# Side-chain replacements in a minibinder against a Curtobacterium winged-helix protein

The target was a winged helix-turn-helix DNA-binding protein from an unclassified Curtobacterium, possibly one domain of the full protein.

Target sequence: MIRRHSKKALSLTDPSNLTPSLDALASLAKLPAAKIVRYLVEHPNSYYGQIQEATEIPTASVTRYLQDLEANGIITGDLPVDARRGRSVRYSVQADYITATLERIRAELLDGE

Starting binder sequence: MTKEEIKKRLEEARERIEKAKKPDEFEEVQSLGQFLIDVYRNSDEEEKELAKEIIDILLDQLEMWLDYIEKKANQ

Backbone model:
């Protein structure tokens, strides 16, 4: 049974900057996403087809994981999203961003110590 | 889910995460992160604090995993 507390507490004390960091962690905390990230660390600037073939993730799922990882800053494509029509995109991992995100989560979780 | 069931699942998650010694083993337990985040967001008091502790362990393992795969890629 979930206990309800005042909505005021959630709206006033919820550190909004932690929500994007937790969303990024959740994006990476999926086995297919982790496999994609490992592949891209080992093979930077790889195309979608190379990623799909190496990870063996079903095509529709690979697309979703790539979009989710990119939306959360974990990976980046070498073309802006609005310039990709009919073009091949190469993906790479944003390792510094991942590290900074993990540090932000740790700092916020330990800020009451 | 009852508080006792949540605590039991949190302890099971901690055990699995702590047993992961190699980066490949960690990837298999990485999916526990969503469960931990959900407990952290939706629980109060003890369960939230337990989830925080386990997330901290998961963060340590993620940092080691990323460092490992980056170093291997640069050999």
């Amino acid at each position: 049974m979930i206990r309800r507390h005042s909505k005021k507490a959630l709206s006033l004390t919820d550190p909004s900057n932690l929500t994007p960091s937790l969303d990024a962690l959740a994006s990476l905390a999926k086995l297919p996403a982790a496999k994609i990230v490992r592949y891209l660390v080992e093979h930077p600037n790889s195309y979608y087809g190379q990623i799909q073939e190496a990870t063996e993730i079903p095509t529709a799922s690979v697309t979703r994981y790539l979009q989710d990882l990119e939306a959360n800053g974990i990976i980046t494509g070498d073309l802006p999203v609005d310039a990709r029509r009919g073009r091949s995109v190469r993906y790479s991992v944003q390792a510094d961003y991942i590290t900074a995100t993990l540090e932000r989560i740790r700092a916020e979780l330990l800020d009451g110590e | 889910m009852t508080k006792e069931e949540i605590k039991k699942r949190l302890e099971e998650a901690r055990e699995r995460i702590e047993k992961a010694k190699k980066p490949d083993e960690f990837e298999e337990v990485q999916s526990l992160g969503q469960f931990l985040i959900d407990v952290y967001r939706n629980s109060d008091e003890e369960e939230k604090e337990l989830a925080k502790e386990i997330i901290d362990i998961l963060l340590d393992q993620l940092e080691m995993w990323l460092d490992y795969i980056e170093k291997k890629a640069n050999q």

All structures and changes in binding described here were computed, and none was measured.

## 1. Glu27Gln

After Glu27Gln, the binder was predicted to hold the target far more loosely than the starting design did. In the binder's second helix, Glu27 had rested against the target's Ala34 and Arg38 and formed a salt bridge with the arginine. Glutamine has a similar shape but no charge, so losing that bridge may have mattered in this sequence. The variant could not be placed reliably on the target, and the starting design remained the running best.

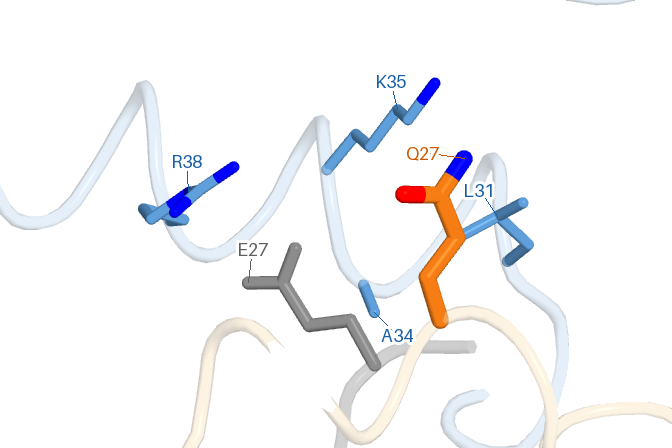
Glu27Gln overlaid on the earlier design's pose near the target's Ala34 and Arg38, with the old side chain gray, the new one orange and target residues blue. In every panel, a dashed line is a polar contact in that particular model; some don't hold up in repeat predictions, and the text doesn't count them.

## 2. Gln30Val

Per the model, Gln30Val probably boosted affinity for the target. Gln30, also in the second helix, had only grazed the target's Leu28, Ala29 and Ala34, whereas valine settled against Ala29, Leu31 and Ala34. A compact, nonpolar side chain seemed to suit this hydrophobic patch better than a flexible amide. Nearby contacts shifted too: the binder's Leu62 took over from Trp65 against the target's Leu28, and the binder's Asp24 lost its salt bridge to the target's Arg38. This variant became the running best.

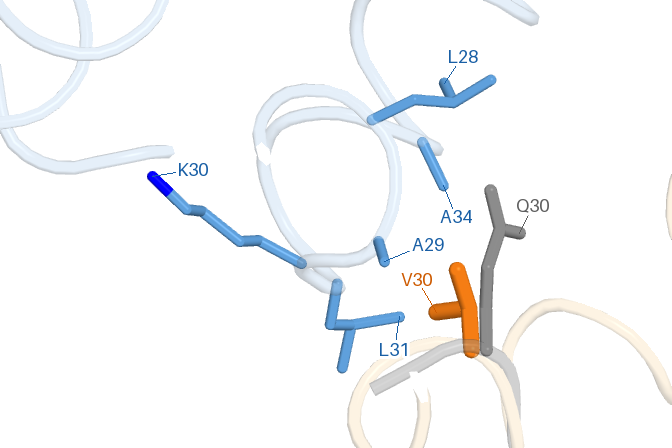
Gln30Val beside the target's Ala29, Leu31 and Ala34.

## 3. Leu59Asp

If Leu59Asp were made, modelling suggested, binding would probably be severely compromised. Leu59, in the binder's third helix, had nestled against the target's Leu25, Ile105 and Arg106. No dependable bound structure emerged with aspartate. Although it could in principle pair with the arginine, burying a carboxylate beside hydrophobic residues probably cost too much. Leu59 was retained.

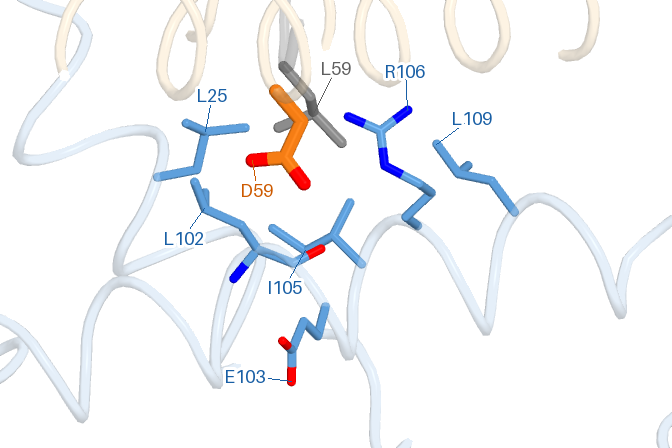
Leu59Asp overlaid on the earlier design's pose, near the target's Leu25, Ile105 and Arg106.

## 4. Trp65Tyr

Applied to the running best, Trp65Tyr was predicted to be detrimental to binding. The third-helix tryptophan had lain across the target's Ala34, Val37 and Arg38, while tyrosine merely brushed Val41. The binder's Phe26 and Glu27 picked up contacts, but its Val30 and Leu59 lost some. The smaller, more polar ring apparently could not cover the surface as the indole had, and Trp65 stayed.

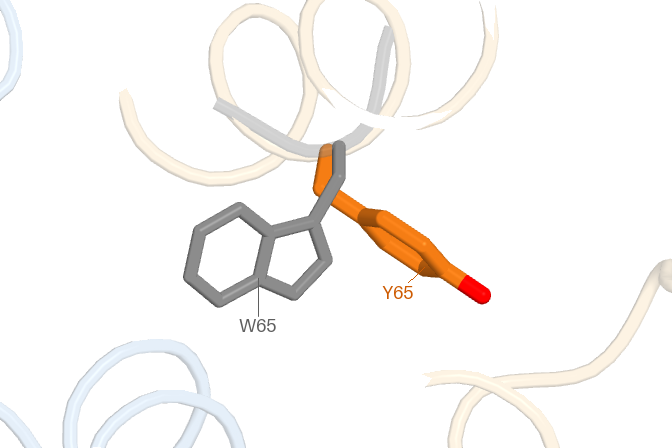
Trp65Tyr with the old binder overlaid on the new pose and no target residue close enough to be drawn.

## 5. Glu27Arg

After Glu27Arg, the binder's predicted grip was much looser than that of the running best. The binder's Glu27 had touched the target's Leu31 and paired with Arg38. Reversing its charge put a positive group near both Arg38 and Lys35, and repulsion may explain why the model found no convincing arrangement for the complex. The replacement was dropped.

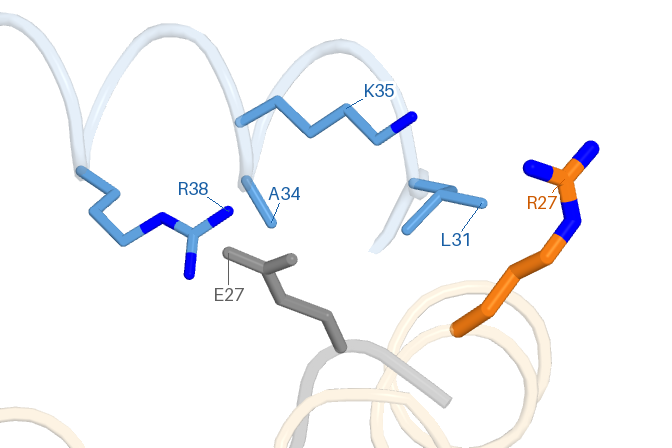
Glu27Arg overlaid on the earlier design's pose, near the target's Leu31, Lys35 and Arg38.

## 6. Gly33Leu and Leu66Tyr

Per the model, Gly33Leu and Leu66Tyr together probably lowered affinity sharply. Gly33, in the second helix, had skimmed the target's Ala29, and Leu66, in the third, had made light contact with its Val37, Ile98 and Leu102. Both replacements added bulk, which may have crowded the interface, and the binding mode became uncertain. The blame could not be assigned to either alone, and neither was kept.

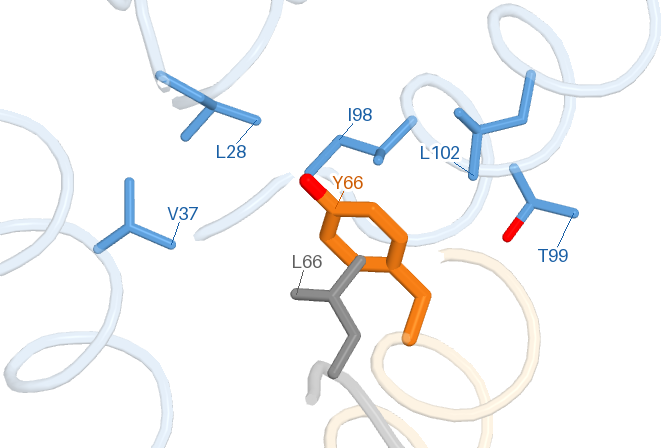
Leu66Tyr near the target's Val37, Ile98 and Leu102.

## 7. Ile69Asp

If Ile69Asp were made, predicted binding would probably be badly compromised. Late in the third helix, Ile69 had leaned on the target's Arg38 and Val41. Aspartate gave up those contacts and sat close to the target's similarly charged Glu42, while the binder's Ala73 also lost touch with Val41. Trading a hydrophobic fit for charge repulsion was the likely cause, and small gains elsewhere did not compensate. Ile69 remained.

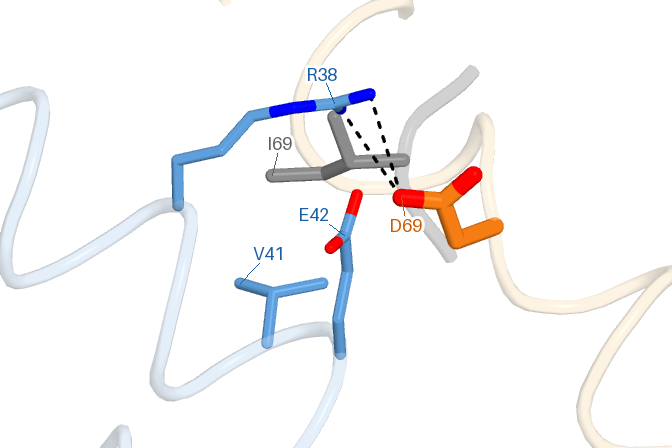
Ile69Asp beside the target's Arg38, Val41 and Glu42.

## 8. Tyr40Lys

Applied to the running best, Tyr40Lys was predicted to be highly detrimental to binding. Near the end of the second helix, Tyr40 had rested among the target's Leu18, Leu22 and Leu109. Lysine offered a thin, charged chain in place of a broad ring, presumably a poor match for this leucine cluster. The model could not dock the variant with confidence, and it was set aside.

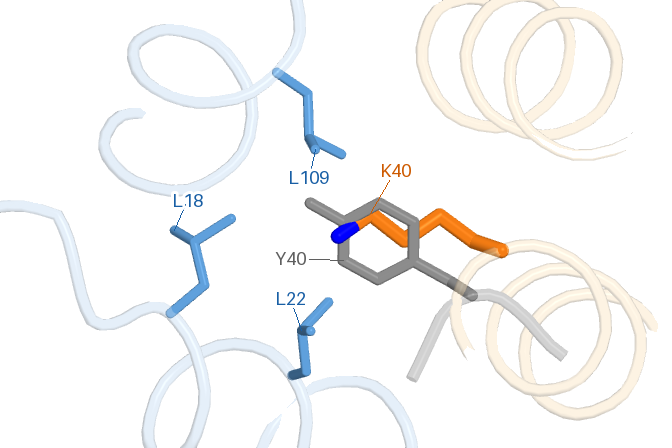
Tyr40Lys near the target's Leu18, Leu22 and Leu109.

## 9. Glu27Ala

After Glu27Ala, the modelled binder held on more loosely than the running best did. Alanine touched the target's Ala34 and Lys35 but lost glutamate's contact with Leu31 and its salt bridge to Arg38. The surroundings rearranged, with the binder's Asp24 gaining a backbone hydrogen bond to Arg38 and its Val30 slipping off Leu31. A methyl group offers no polar partner for an arginine, which plausibly accounted for the decline. The running best was unchanged.

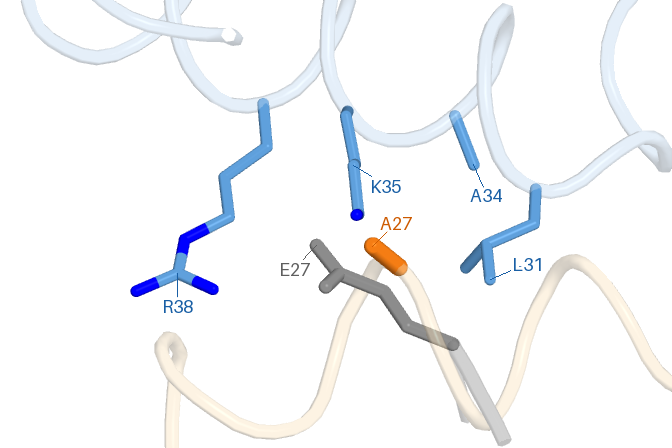
Glu27Ala beside the target's Ala34, Lys35 and Arg38.

## 10. Ile37Lys

Per the model, Ile37Lys probably caused a large drop in affinity. From the second helix, Ile37 had fitted against the target's Leu22, Leu25 and Ala26. Lysine left the complex without a trustworthy structure. The target's acidic Asp23 lay nearby, but any attraction to it apparently did not offset placing a charge on this nonpolar patch. Ile37 was kept.

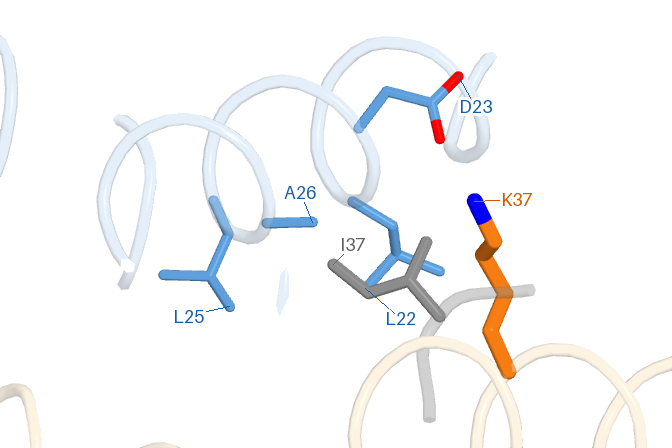
Ile37Lys near the target's Leu22, Asp23, Leu25 and Ala26.

## 11. Leu59Ser and Leu66Lys

If Leu59Ser and Leu66Lys were both made, the calculation indicated, binding would probably be greatly compromised. Both leucines had faced hydrophobic target residues from the third helix, Leu59 meeting Leu25 and Ile105, and Leu66 lightly touching Val37, Ile98 and Leu102. With a small polar group and a charged one in their places, no reliable complex was found. This agreed with Leu59Asp, although the separate effects were unknown. Both leucines stayed.

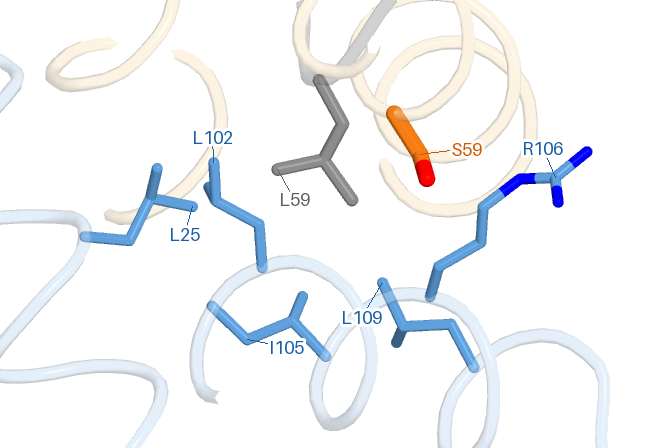
Leu59Ser near the target's Leu25, Leu102 and Ile105.

## 12. Glu27Gln

Applied to the running best, which now carried Val30, Glu27Gln was predicted to be beneficial for binding. The binder's Gln27 formed a hydrogen bond to the target's Arg38, in place of glutamate's salt bridge and its contact with Leu31. This variant became the running best.

The same replacement had fared very badly in variant 1, and the only difference in sequence was at binder position 30. Perhaps valine anchored this region well enough to make the charge dispensable, though the contacts did not explain why glutamine should surpass glutamate. The lesson was that a replacement's predicted effect can depend on its neighbours.

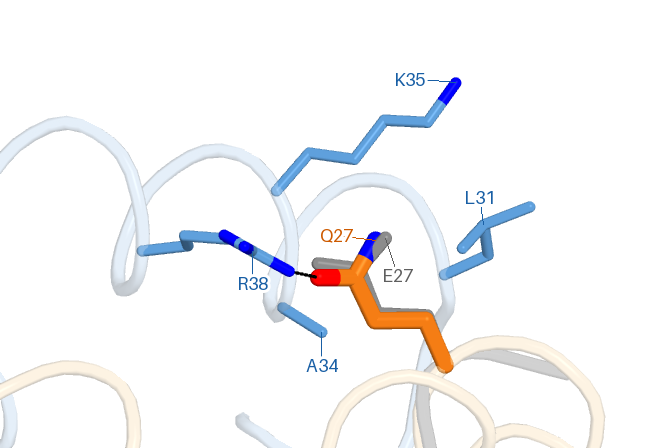
Glu27Gln beside the target's Leu31 and Arg38.

## 13. Gly33Asp

After Gly33Asp, the binder was expected to hold the target far more loosely than the running best did. The binder's Gly33 had only just reached the target's Ala29, and with aspartate there the model settled on no clear binding mode. Together with the earlier variant containing Gly33Leu, this suggested little room for a side chain, although burying a charge could also have hurt. Glycine was retained.

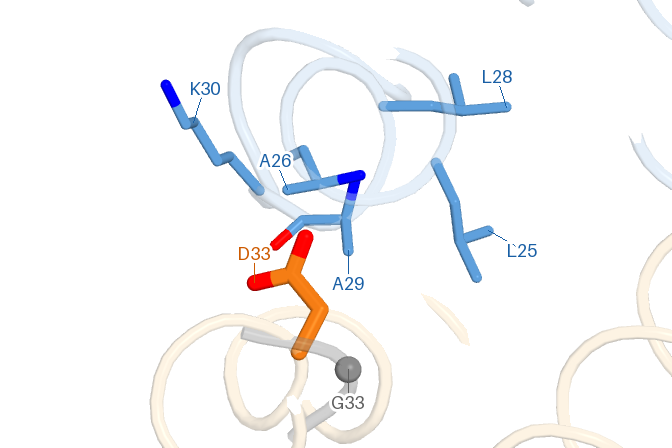
Gly33Asp overlaid on the earlier design's pose, near the target's Leu25, Ala26 and Ala29.

## 14. Leu58Phe and Glu70Ile

Per the model, Leu58Phe and Glu70Ile together probably boosted affinity. Both lay in the third helix. Leu58 had made no lasting contact with the target, while the larger phenylalanine just reached its Leu25 and Ala29. Ile70 met the target's Val41 as glutamate had, but with a wholly nonpolar side chain. Elsewhere, the binder's Val30 gained contact with the target's Lys30, and its Leu59 with Leu102. Better hydrophobic coverage was a plausible reason, though neither replacement was tested alone. Both entered the running best.

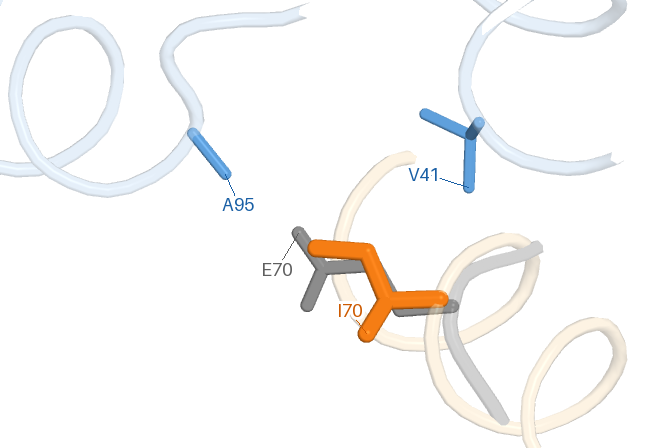
Glu70Ile near the target's Val41 and Ala95.

## 15. Ser43Gly

If Ser43Gly were made, predicted binding would probably be almost untouched. This position lay in the loop between the binder's second and third helices, and neither serine nor glycine made steady contact with the target. Any added flexibility seemed to matter little, and the running best kept Ser43.

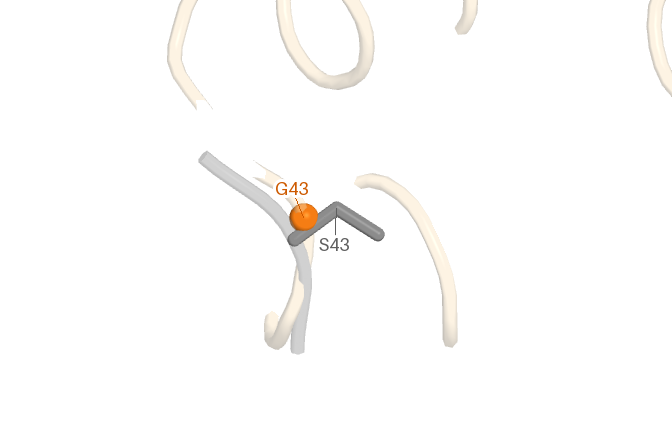
Ser43Gly, with no target residue close enough to be drawn.

## 16. Gln34Arg and Glu49Met

Applied together, Gln34Arg and Glu49Met were predicted to be strongly detrimental to binding. In the second helix, Gln34 had lain against the target's Ala29 and Lys30. Arginine instead touched Leu22 and formed a salt bridge with Asp23, and the binder shifted on the target. Its Asp24 and Gln27 both lost their bonds to the target's Arg38, so the new salt bridge came at the expense of established contacts.

Binder position 49, in the third helix, had no steady target contact before or after. That made arginine the likelier cause, without proving it. Neither replacement was carried forward.

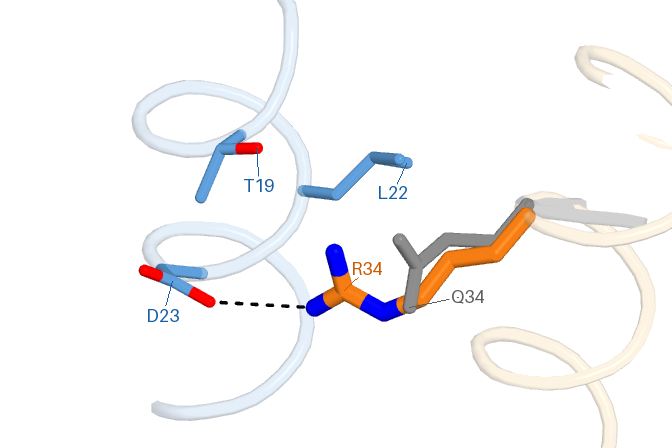
Gln34Arg near the target's Leu22 and Asp23, with the old binder overlaid on the new pose.

## 17. Tyr40Phe

After Tyr40Phe, the modelled binder held on about as tightly as the running best did. Phenylalanine met the target's Leu22 and Leu109 just as tyrosine had. Set beside Tyr40Lys, this implied that the ring mattered and the hydroxyl contributed little. With no clear gain, Tyr40 stayed.

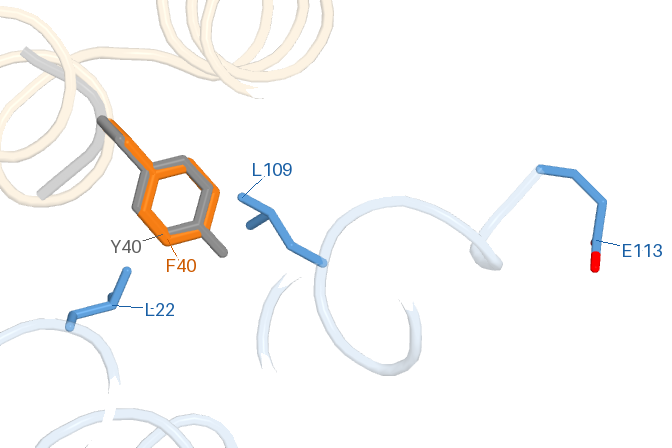
Tyr40Phe beside the target's Leu22 and Leu109.

## 18. Ile55Leu

Per the model, Ile55Leu probably did not alter affinity appreciably. The third-helix isoleucine had sat against the target's Leu109, while leucine made lighter contact with both Leu25 and Leu109. The binder's Gln34 gained a hydrogen bond to the backbone of the target's Ala26, and its Ile70 lost contact with Val41. These small changes appeared to balance out, and Ile55 was retained.

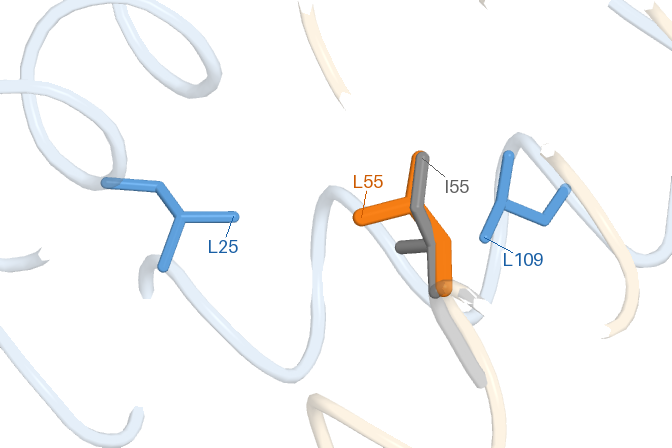
Ile55Leu beside the target's Leu25 and Leu109.

## The final design

The best design overall was variant 14, carrying Glu27Gln, Gln30Val, Leu58Phe and Glu70Ile. It was predicted to bind far better than the starting design, with a confidently modelled interface.

Final binder sequence: MTKEEIKKRLEEARERIEKAKKPDEFQEVVSLGQFLIDVYRNSDEEEKELAKEIIDIFLDQLEMWLDYIIKKANQ

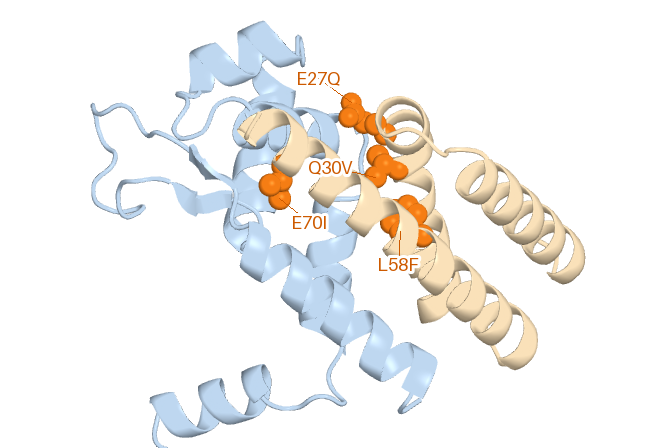
The whole final complex, with the target pale blue, the binder pale orange and the side chains that differ from the start as orange spheres.

## What the predictions favored for this target

The predictions favored a hydrophobic face spanning the binder's second and third helices. Its Ile37 and Leu59 covered the target's Leu22, Leu25, Leu102 and Ile105, supported by Ile55, Leu62 and Leu66. Binder position 40 suited an aromatic ring, position 65 preferred tryptophan to tyrosine, and position 30 preferred valine to glutamine. The binder's Ile69 and Ile70 covered the target's Val41, and Ile70 was favored as a pair with Phe58.

Polar contacts bordered this face. The target's Arg38 was met by the binder's Asp24 and by position 27, where glutamine did best, but only with Val30 present. The binder's Arg41 paired with the target's Asp23, and its Asp56, Asp60 and Glu63 with Arg106, although these pairings were never tested by replacement.

The predictions argued against charges at binder positions 37, 40, 59 and 69, against arginine or alanine at 27, and against enlarging Gly33. They also cautioned against arginine at 34, where a new salt bridge accompanied a shifted binder and much weaker computed binding.